Target, the Blr1672 protein from Nitrobacteraceae: MSLVALARCCPTWADFRPVHAFEAQVDVVATRSSGAFTRVFELRVVQVADQIAVFERPVGGTLPACCPERHINPDGSFCIGLRAGDGITGASATAWWEKLHVFILCQETAAEAGFWPGEAQLSHGEAAEIELAAERAADQLGLQSVYREAVAFGSGPIASGLAKINQKTGMLRNGRSACICGRTDRHRRPLLRRECHRCGQGCPVVLEHWRRIKVAEYWRGLRGQACCGTMRECPLKKAGPTDGTAISRGTGA

Starting binder, a 119-residue nanobody (VHH): QVQLVESGGGMVQPGGSLRLSCAASGFTIIIYEMSWVRRAPGKGPEWVSYISLLNGSTLYADSVKGRFTISRDNAKNTLYLQMNSLKPEDTALYYCARREEGYFLYYYWGQGTQVTVSS

Structure prediction before any mutation:
Amino acid sequence: MSLVALARCCPTWADFRPVHAFEAQVDVVATRSSGAFTRVFELRVVQVADQIAVFERPVGGTLPACCPERHINPDGSFCIGLRAGDGITGASATAWWEKLHVFILCQETAAEAGFWPGEAQLSHGEAAEIELAAERAADQLGLQSVYREAVAFGSGPIASGLAKINQKTGMLRNGRSACICGRTDRHRRPLLRRECHRCGQGCPVVLEHWRRIKVAEYWRGLRGQACCGTMRECPLKKAGPTDGTAISRGTGA
Amino acid sequence: QVQLVESGGGMVQPGGSLRLSCAASGFTIIIYEMSWVRRAPGKGPEWVSYISLLNGSTLYADSVKGRFTISRDNAKNTLYLQMNSLKPEDTALYYCARREEGYFLYYYWGQGTQVTVSS
Repeated sequence: MSLVALARCCPTWADFRPVHAFEAQVDVVATRSSGAFTRVFELRVVQVADQIAVFERPVGGTLPACCPERHINPDGSFCIGLRAGDGITGASATAWWEKLHVFILCQETAAEAGFWPGEAQLSHGEAAEIELAAERAADQLGLQSVYREAVAFGSGPIASGLAKINQKTGMLRNGRSACICGRTDRHRRPLLRRECHRCGQGCPVVLEHWRRIKVAEYWRGLRGQACCGTMRECPLKKAGPTDGTAISRGTGA
Repeated sequence: QVQLVESGGGMVQPGGSLRLSCAASGFTIIIYEMSWVRRAPGKGPEWVSYISLLNGSTLYADSVKGRFTISRDNAKNTLYLQMNSLKPEDTALYYCARREEGYFLYYYWGQGTQVTVSS
């Protein structure tokens, strides 16, 4: 179990206190490069289906309840790295603790300076994984720059290909036309668009369509969230009355 | 509207096999993290298996490792649980679950399908 692995590899700067088999309270004091200690961060670590999530205890206590630019999700969970909480073992538990330590220091920097350190950006949320898959699929076809154009400017053959997607199936409409991937079947014939999802690498057009769905879902989950006010550059910056309600509706094990 | 419909349950003898299905509508299954959860009589829910979006990385509870296999068919928008070497302790109501984007603790659930393993 991921929580057991985290407990076994708990560093000296964290205090790990199990509440039950799928939840622990964790208090963290990080060390800055200067040697100075941070304040104590009071956290809640939960496991669902051998995946780990981390929350402030309580959500919104001293950190924002939600902030895209500070990597705090709509439910208050921390995004400390892509798939960082998935299936933690003894081998990956130390790396997980190191990512949490870095995350806490980044929160301190964000509070002091108003921006997040290390500013290279993928799509927010789960769309980041789809973006990486789409870029890899495009690279394998010699279309990496075409894919970057589709993401950055909404133009080019991959972006234009989105018009060909059947909205009911999520697949390309002209199923008897050759796929943009350029792959062939075992008889050296162009793979048809209806077979695109069966290429083993995915179609960059379909993957970009899926990325856009997840991006839309991410921002829909932020509807009604006020800007936390701590970040210099924030997409939620149209200030209005704060809806101070954090939503956590657990039905976990 | 999100909908999950489980099927494929039934009665089977110890050592037998069943395949559960979960038909999804209102969303594209491959871009969501999906799980199987079971509830034995008089007991709380137990997470059985998980499959990640896209690459299909899988996780299993220790009680089912090597016996159960989670999979999906993206063309049919359907999640599966292949259950082999079934034991009486596998008797439960089996649910399919989808996690809500940005909400770690919130899931959409089906109505469940009953699996009974008895002589």

The site has a helical side and a side made of strands and loops. On the first, the binder's CDR1 and part of CDR2 cover a hydrophobic patch at target I130, W210 and I213, bordered by the charged E126, E129, K214 and E217. On the second, CDR3 lies against target V48, Q51 to A53, P74 and D75. Numbering is sequential along each chain, with no antibody scheme applied.

Every verdict on binding comes from a prediction, and the structures too are computed rather than measured. Each candidate is made from the current lead, initially the starting binder, and compared with it.

With F104P in CDR3, the candidate is predicted to bind more weakly than the current lead. Binder F104 rests against target V48, Q51, I52 and A53, and its backbone hydrogen-bonds to target D75. Proline has neither the aromatic ring nor a backbone NH, which may explain the result, though the variant cannot be placed reliably.

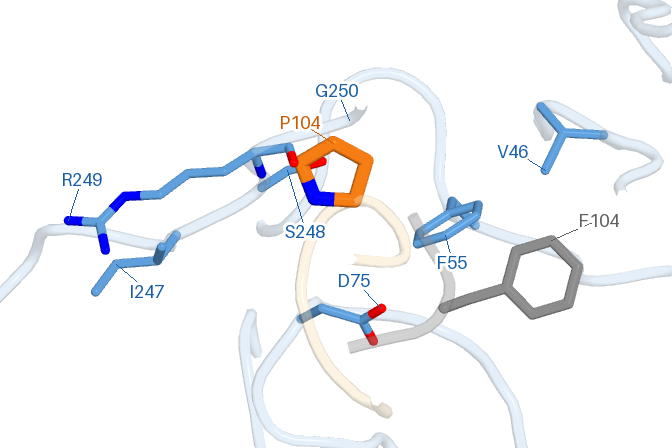
F104P overlaid on the earlier pose, with the old side chain gray, the new one orange and target residues, including V46, F55 and D75, blue. Here and below, any dashes link polar atoms that lie close in one sampled model; a bond that most other predictions lack is treated as absent in the text.

What I31Y produces in CDR1 is much weaker predicted binding. Binder I31 nestles among target I130, W210, I213 and K214, with a backbone hydrogen bond to K214. No dependable pose emerges for the tyrosine variant; its longer, polar-tipped side chain is plausibly too large for this space.

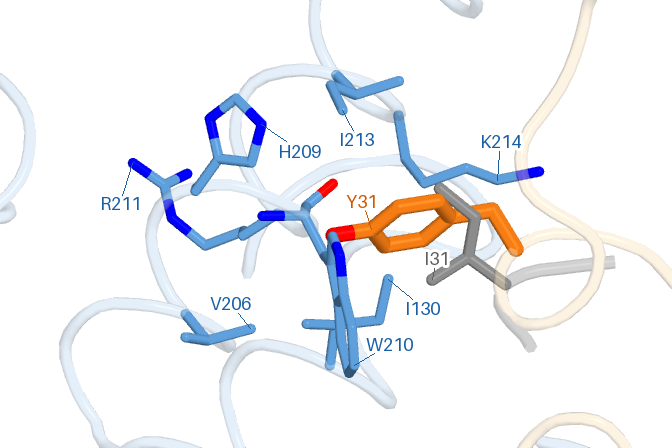
I31Y overlaid on the earlier pose, among target residues including I130, W210, I213 and K214.

In CDR3, G102S decreases the binder's computed affinity. The glycine forms a backbone-to-backbone hydrogen bond with target D75, whereas serine finds no lasting partner. The binder also shifts: its E33 loses a hydrogen bond to target Q51, and its W47 and Y50 lose packing against target A49 and Q51, respectively. The loop may need a shape that glycine adopts most easily.

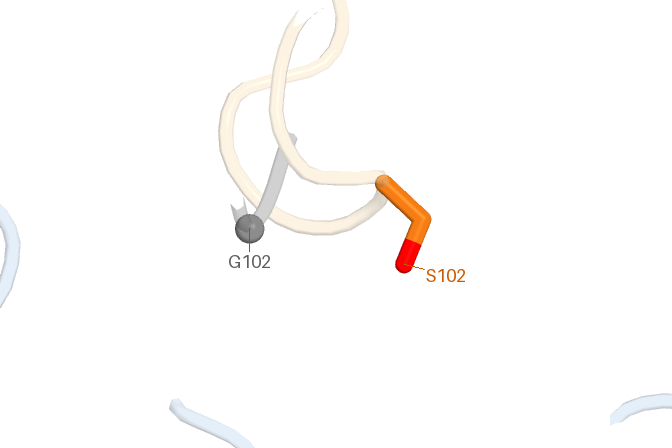
G102S, with the old binder overlaid on the new pose and no target residue near enough to draw.

Given R99T in CDR3, the binder is expected to bind far worse. Binder R99 only grazes target Q51 in the current lead, and the threonine variant has no trustworthy pose. So slight a contact does not explain so large a loss.

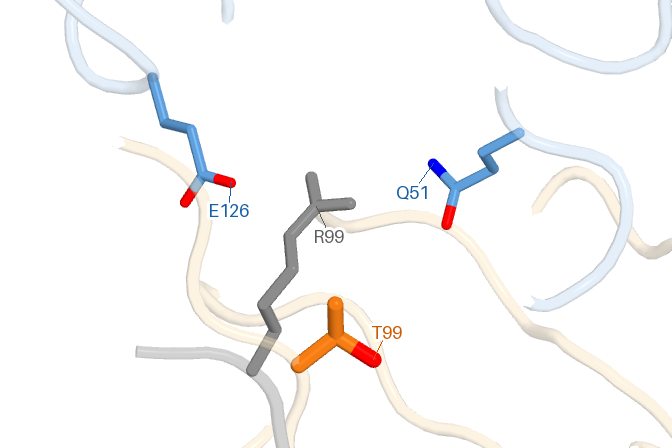
R99T overlaid on the earlier pose, near target Q51 and E126.

Y32F in CDR1 strongly disfavors binding in the model. Binder Y32 lies against target E217 and hydrogen-bonds to it. Phenylalanine keeps the ring and drops only the hydroxyl, which suggests that the bond to this acidic residue matters, although the variant's placement is uncertain.

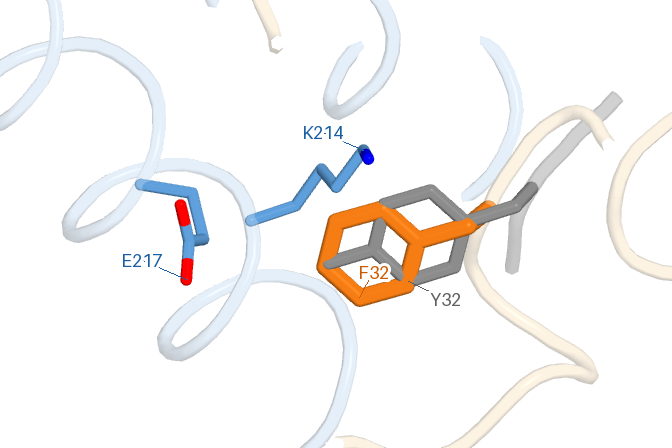
Y32F beside target K214 and E217.

Predicted binding by the L54G candidate trails far behind that of the current lead. This CDR2 leucine contacts target E129, I130 and W210, bridging two helical stretches. Glycine gives no reliable pose, and removing the side chain probably leaves part of the hydrophobic patch uncovered.

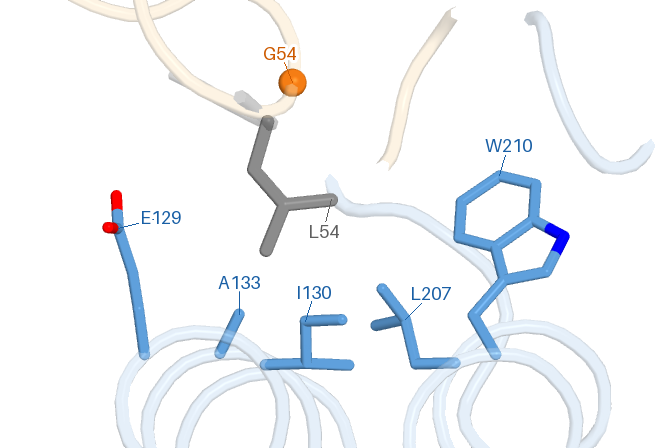
L54G overlaid on the earlier pose, with target E129, I130, A133, L207 and W210.

Next door, the L53N candidate is modelled as binding much more weakly than the current lead. Binder L53 sits against target E129 and I130; where asparagine would sit is unresolved. The two side chains are similar in size, so the likely cost is putting a polar amide against the nonpolar I130.

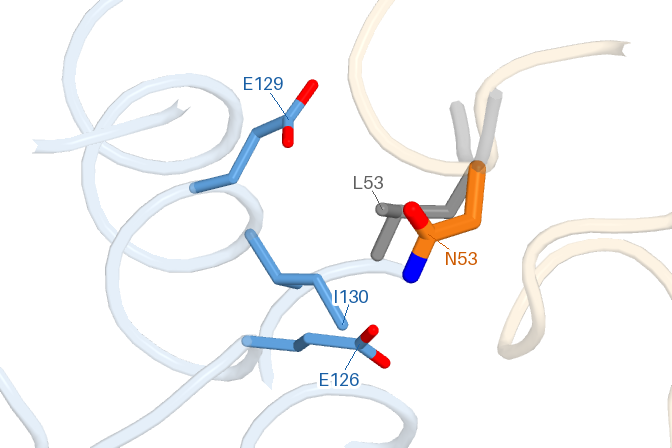
L53N overlaid on the earlier pose, with target E126, E129 and I130.

What T28I produces in CDR1 is tighter predicted binding. Threonine just brushes target W210, while isoleucine makes light contact with target T169, G170, W210 and I213. A larger nonpolar group may extend coverage at the edge of the patch, though these faint contacts are only a partial explanation. T28I is carried forward in the current lead.

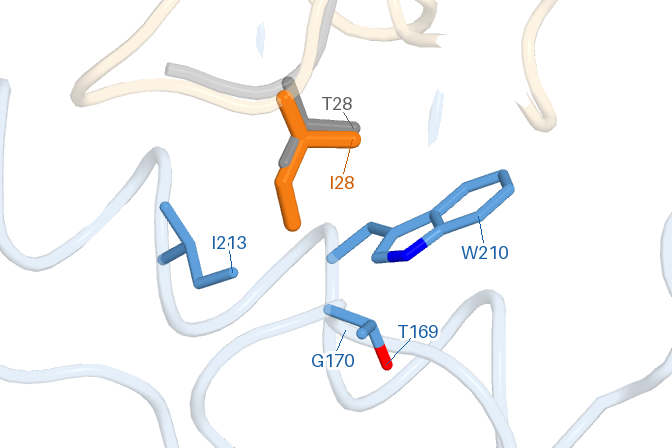
T28I with target T169, G170, W210 and I213.

Back in CDR3, G102T lowers the expected affinity. Threonine packs against target P74, Y218 and G221, but glycine's backbone bond to target D75 is gone. Elsewhere, target R83 gains a salt bridge with binder E33 and a hydrogen bond with Y50, while losing its bonds to binder S52 and the L53 backbone. Binder Y50 also moves its packing from target Q51 to D50. As with serine, a side chain here seems to disturb the fit, and the new contacts do not appear to compensate.

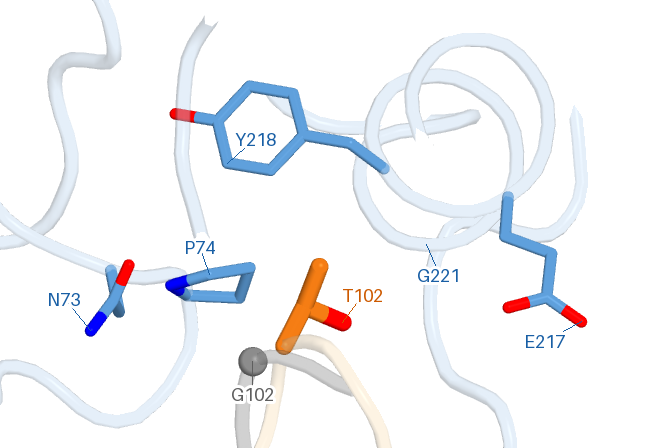
G102T with target N73, P74, E217, Y218 and G221.

If the binder is given Y103T, it is predicted to bind worse. This CDR3 tyrosine leans on target P74 and D75, whereas threonine reaches only D75. Hydrogen bonds to target R83 from binder N55, S57 and the L53 backbone also disappear. Aromatic rings stack well on proline, so losing P74 is a plausible part of the cost.

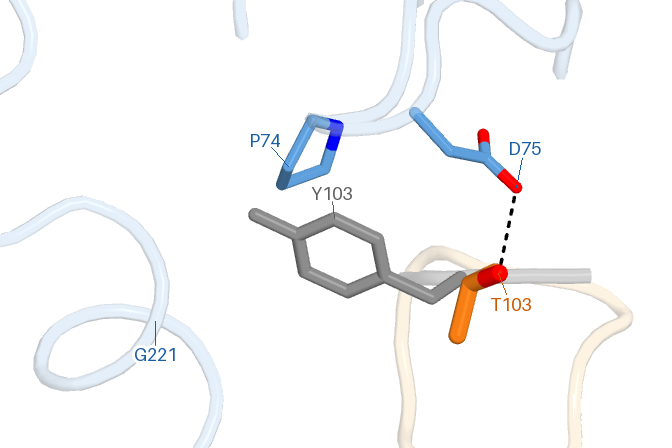
Y103T with target P74, D75 and G221.

F104P, now on the lead containing I28, disfavors modelled binding. Proline makes no persistent target contact, giving up both the strand packing and the backbone bond to target D75. Binder I28 settles against target W210, but binder L53, N55 and S57 lose their bonds to target R83. Both tests of this substitution point to F104 as an anchor, without separating the role of its ring from that of its backbone.

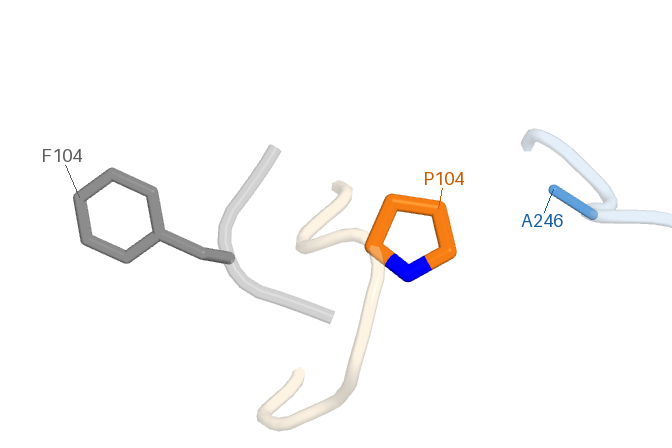
F104P near target A246, with the old binder overlaid on the new pose.

Computed binding by the R99G candidate falls far short of the current lead's. In this lead, binder R99 hydrogen-bonds to target Q51 and forms a salt bridge with target E126. Glycine has no side chain to supply either interaction, a possible reason for the loss, and the variant finds no convincing pose.

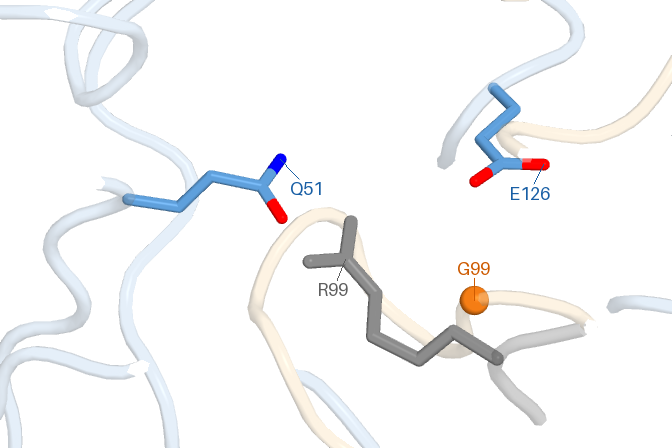
R99G overlaid on the earlier pose, near target Q51 and E126.

Against the current lead, the R99Y candidate is predicted to bind far more weakly. It cannot be positioned with confidence, and tyrosine, although able to hydrogen-bond, lacks the charge to pair with target E126. Threonine, glycine and tyrosine all fare badly here, suggesting that arginine's reach and positive charge matter more than bulk alone.

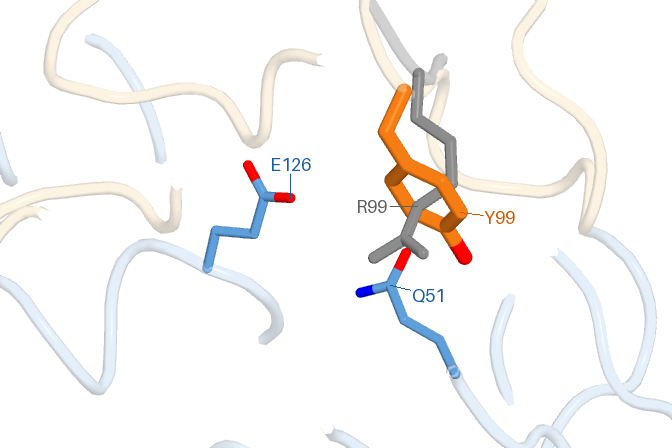
R99Y overlaid on the earlier pose, near target Q51 and E126.

What G56S produces in CDR2 is much tighter predicted binding. Glycine has no consistent target contact, while serine hydrogen-bonds to both target R83 and E129. A hydroxyl can accept from arginine and donate to glutamate, which probably suits this spot. Binder L53 also gains packing against target E126. In exchange, binder Y32 loses contact with target K214, and binder S52 and the L53 backbone lose their bonds to target R83. G56S joins T28I in the current lead.

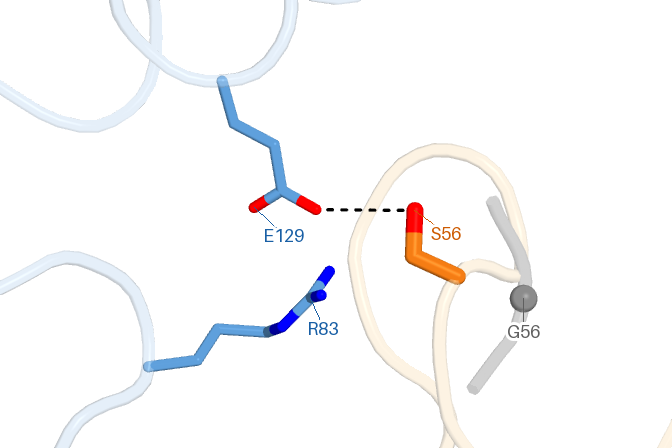
G56S with target R83 and E129, the old binder overlaid on the new pose.

Within CDR3, E101G reduces the predicted affinity. Binder E101 forms a salt bridge with target K214, rests against target E126 and hydrogen-bonds to its backbone, despite the nearby negative charges of target E126 and E217. Glycine keeps none of these contacts, and binder G102 and F104 both lose their backbone bonds to target D75. The glutamate's hold on the loop apparently outweighs any repulsion.

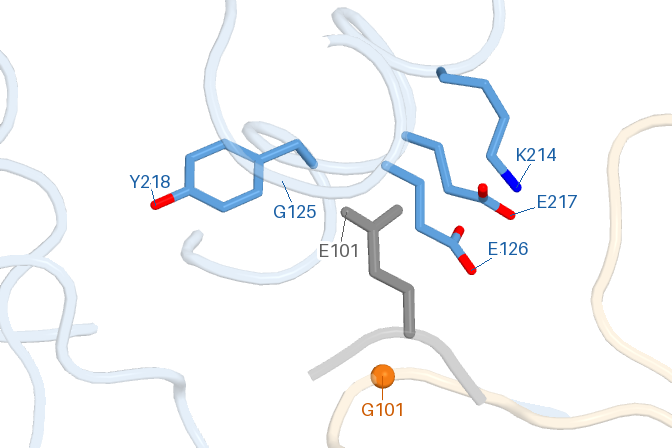
E101G with target G125, E126, K214, E217 and Y218.

The best design overall is T28I+G56S, predicted to bind far better than the starting binder, with a confidently modelled interface.

Its sequence: QVQLVESGGGMVQPGGSLRLSCAASGFIIIIYEMSWVRRAPGKGPEWVSYISLLNSSTLYADSVKGRFTISRDNAKNTLYLQMNSLKPEDTALYYCARREEGYFLYYYWGQGTQVTVSS

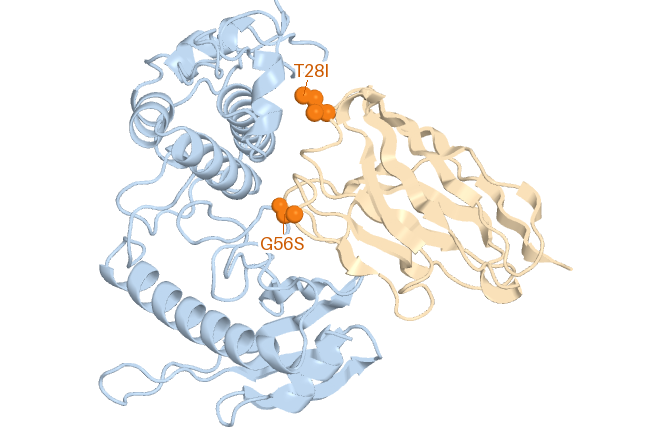
The whole final complex, with the target pale blue, the binder pale orange and the T28I and G56S side chains as orange spheres.

On the target's helical side, the predictions favor aliphatic side chains at binder positions 28, 31, 53 and 54, covering the patch around target I130 and W210. Binder I30 also touches W210, but its contribution is untested. Around that patch they favor well-placed polar groups: the binder's Y32 hydroxyl for target E217, S56 for target R83 and E129, E101 for target K214, and R99 for target Q51. On the strand and loop side, they favor glycine at binder 102, bonded through its backbone to target D75, followed by aromatic rings at 103 and 104 against target P74 and the strands.

The predictions argue against a bulky ring at binder 31, a polar amide at 53, removing the side chain at 54 or 101, dropping the hydroxyl at 32 and replacing R99. They also disfavor adding a side chain at 102, even one that makes new contacts, and exchanging the rings at 103 and 104 for threonine and proline, respectively.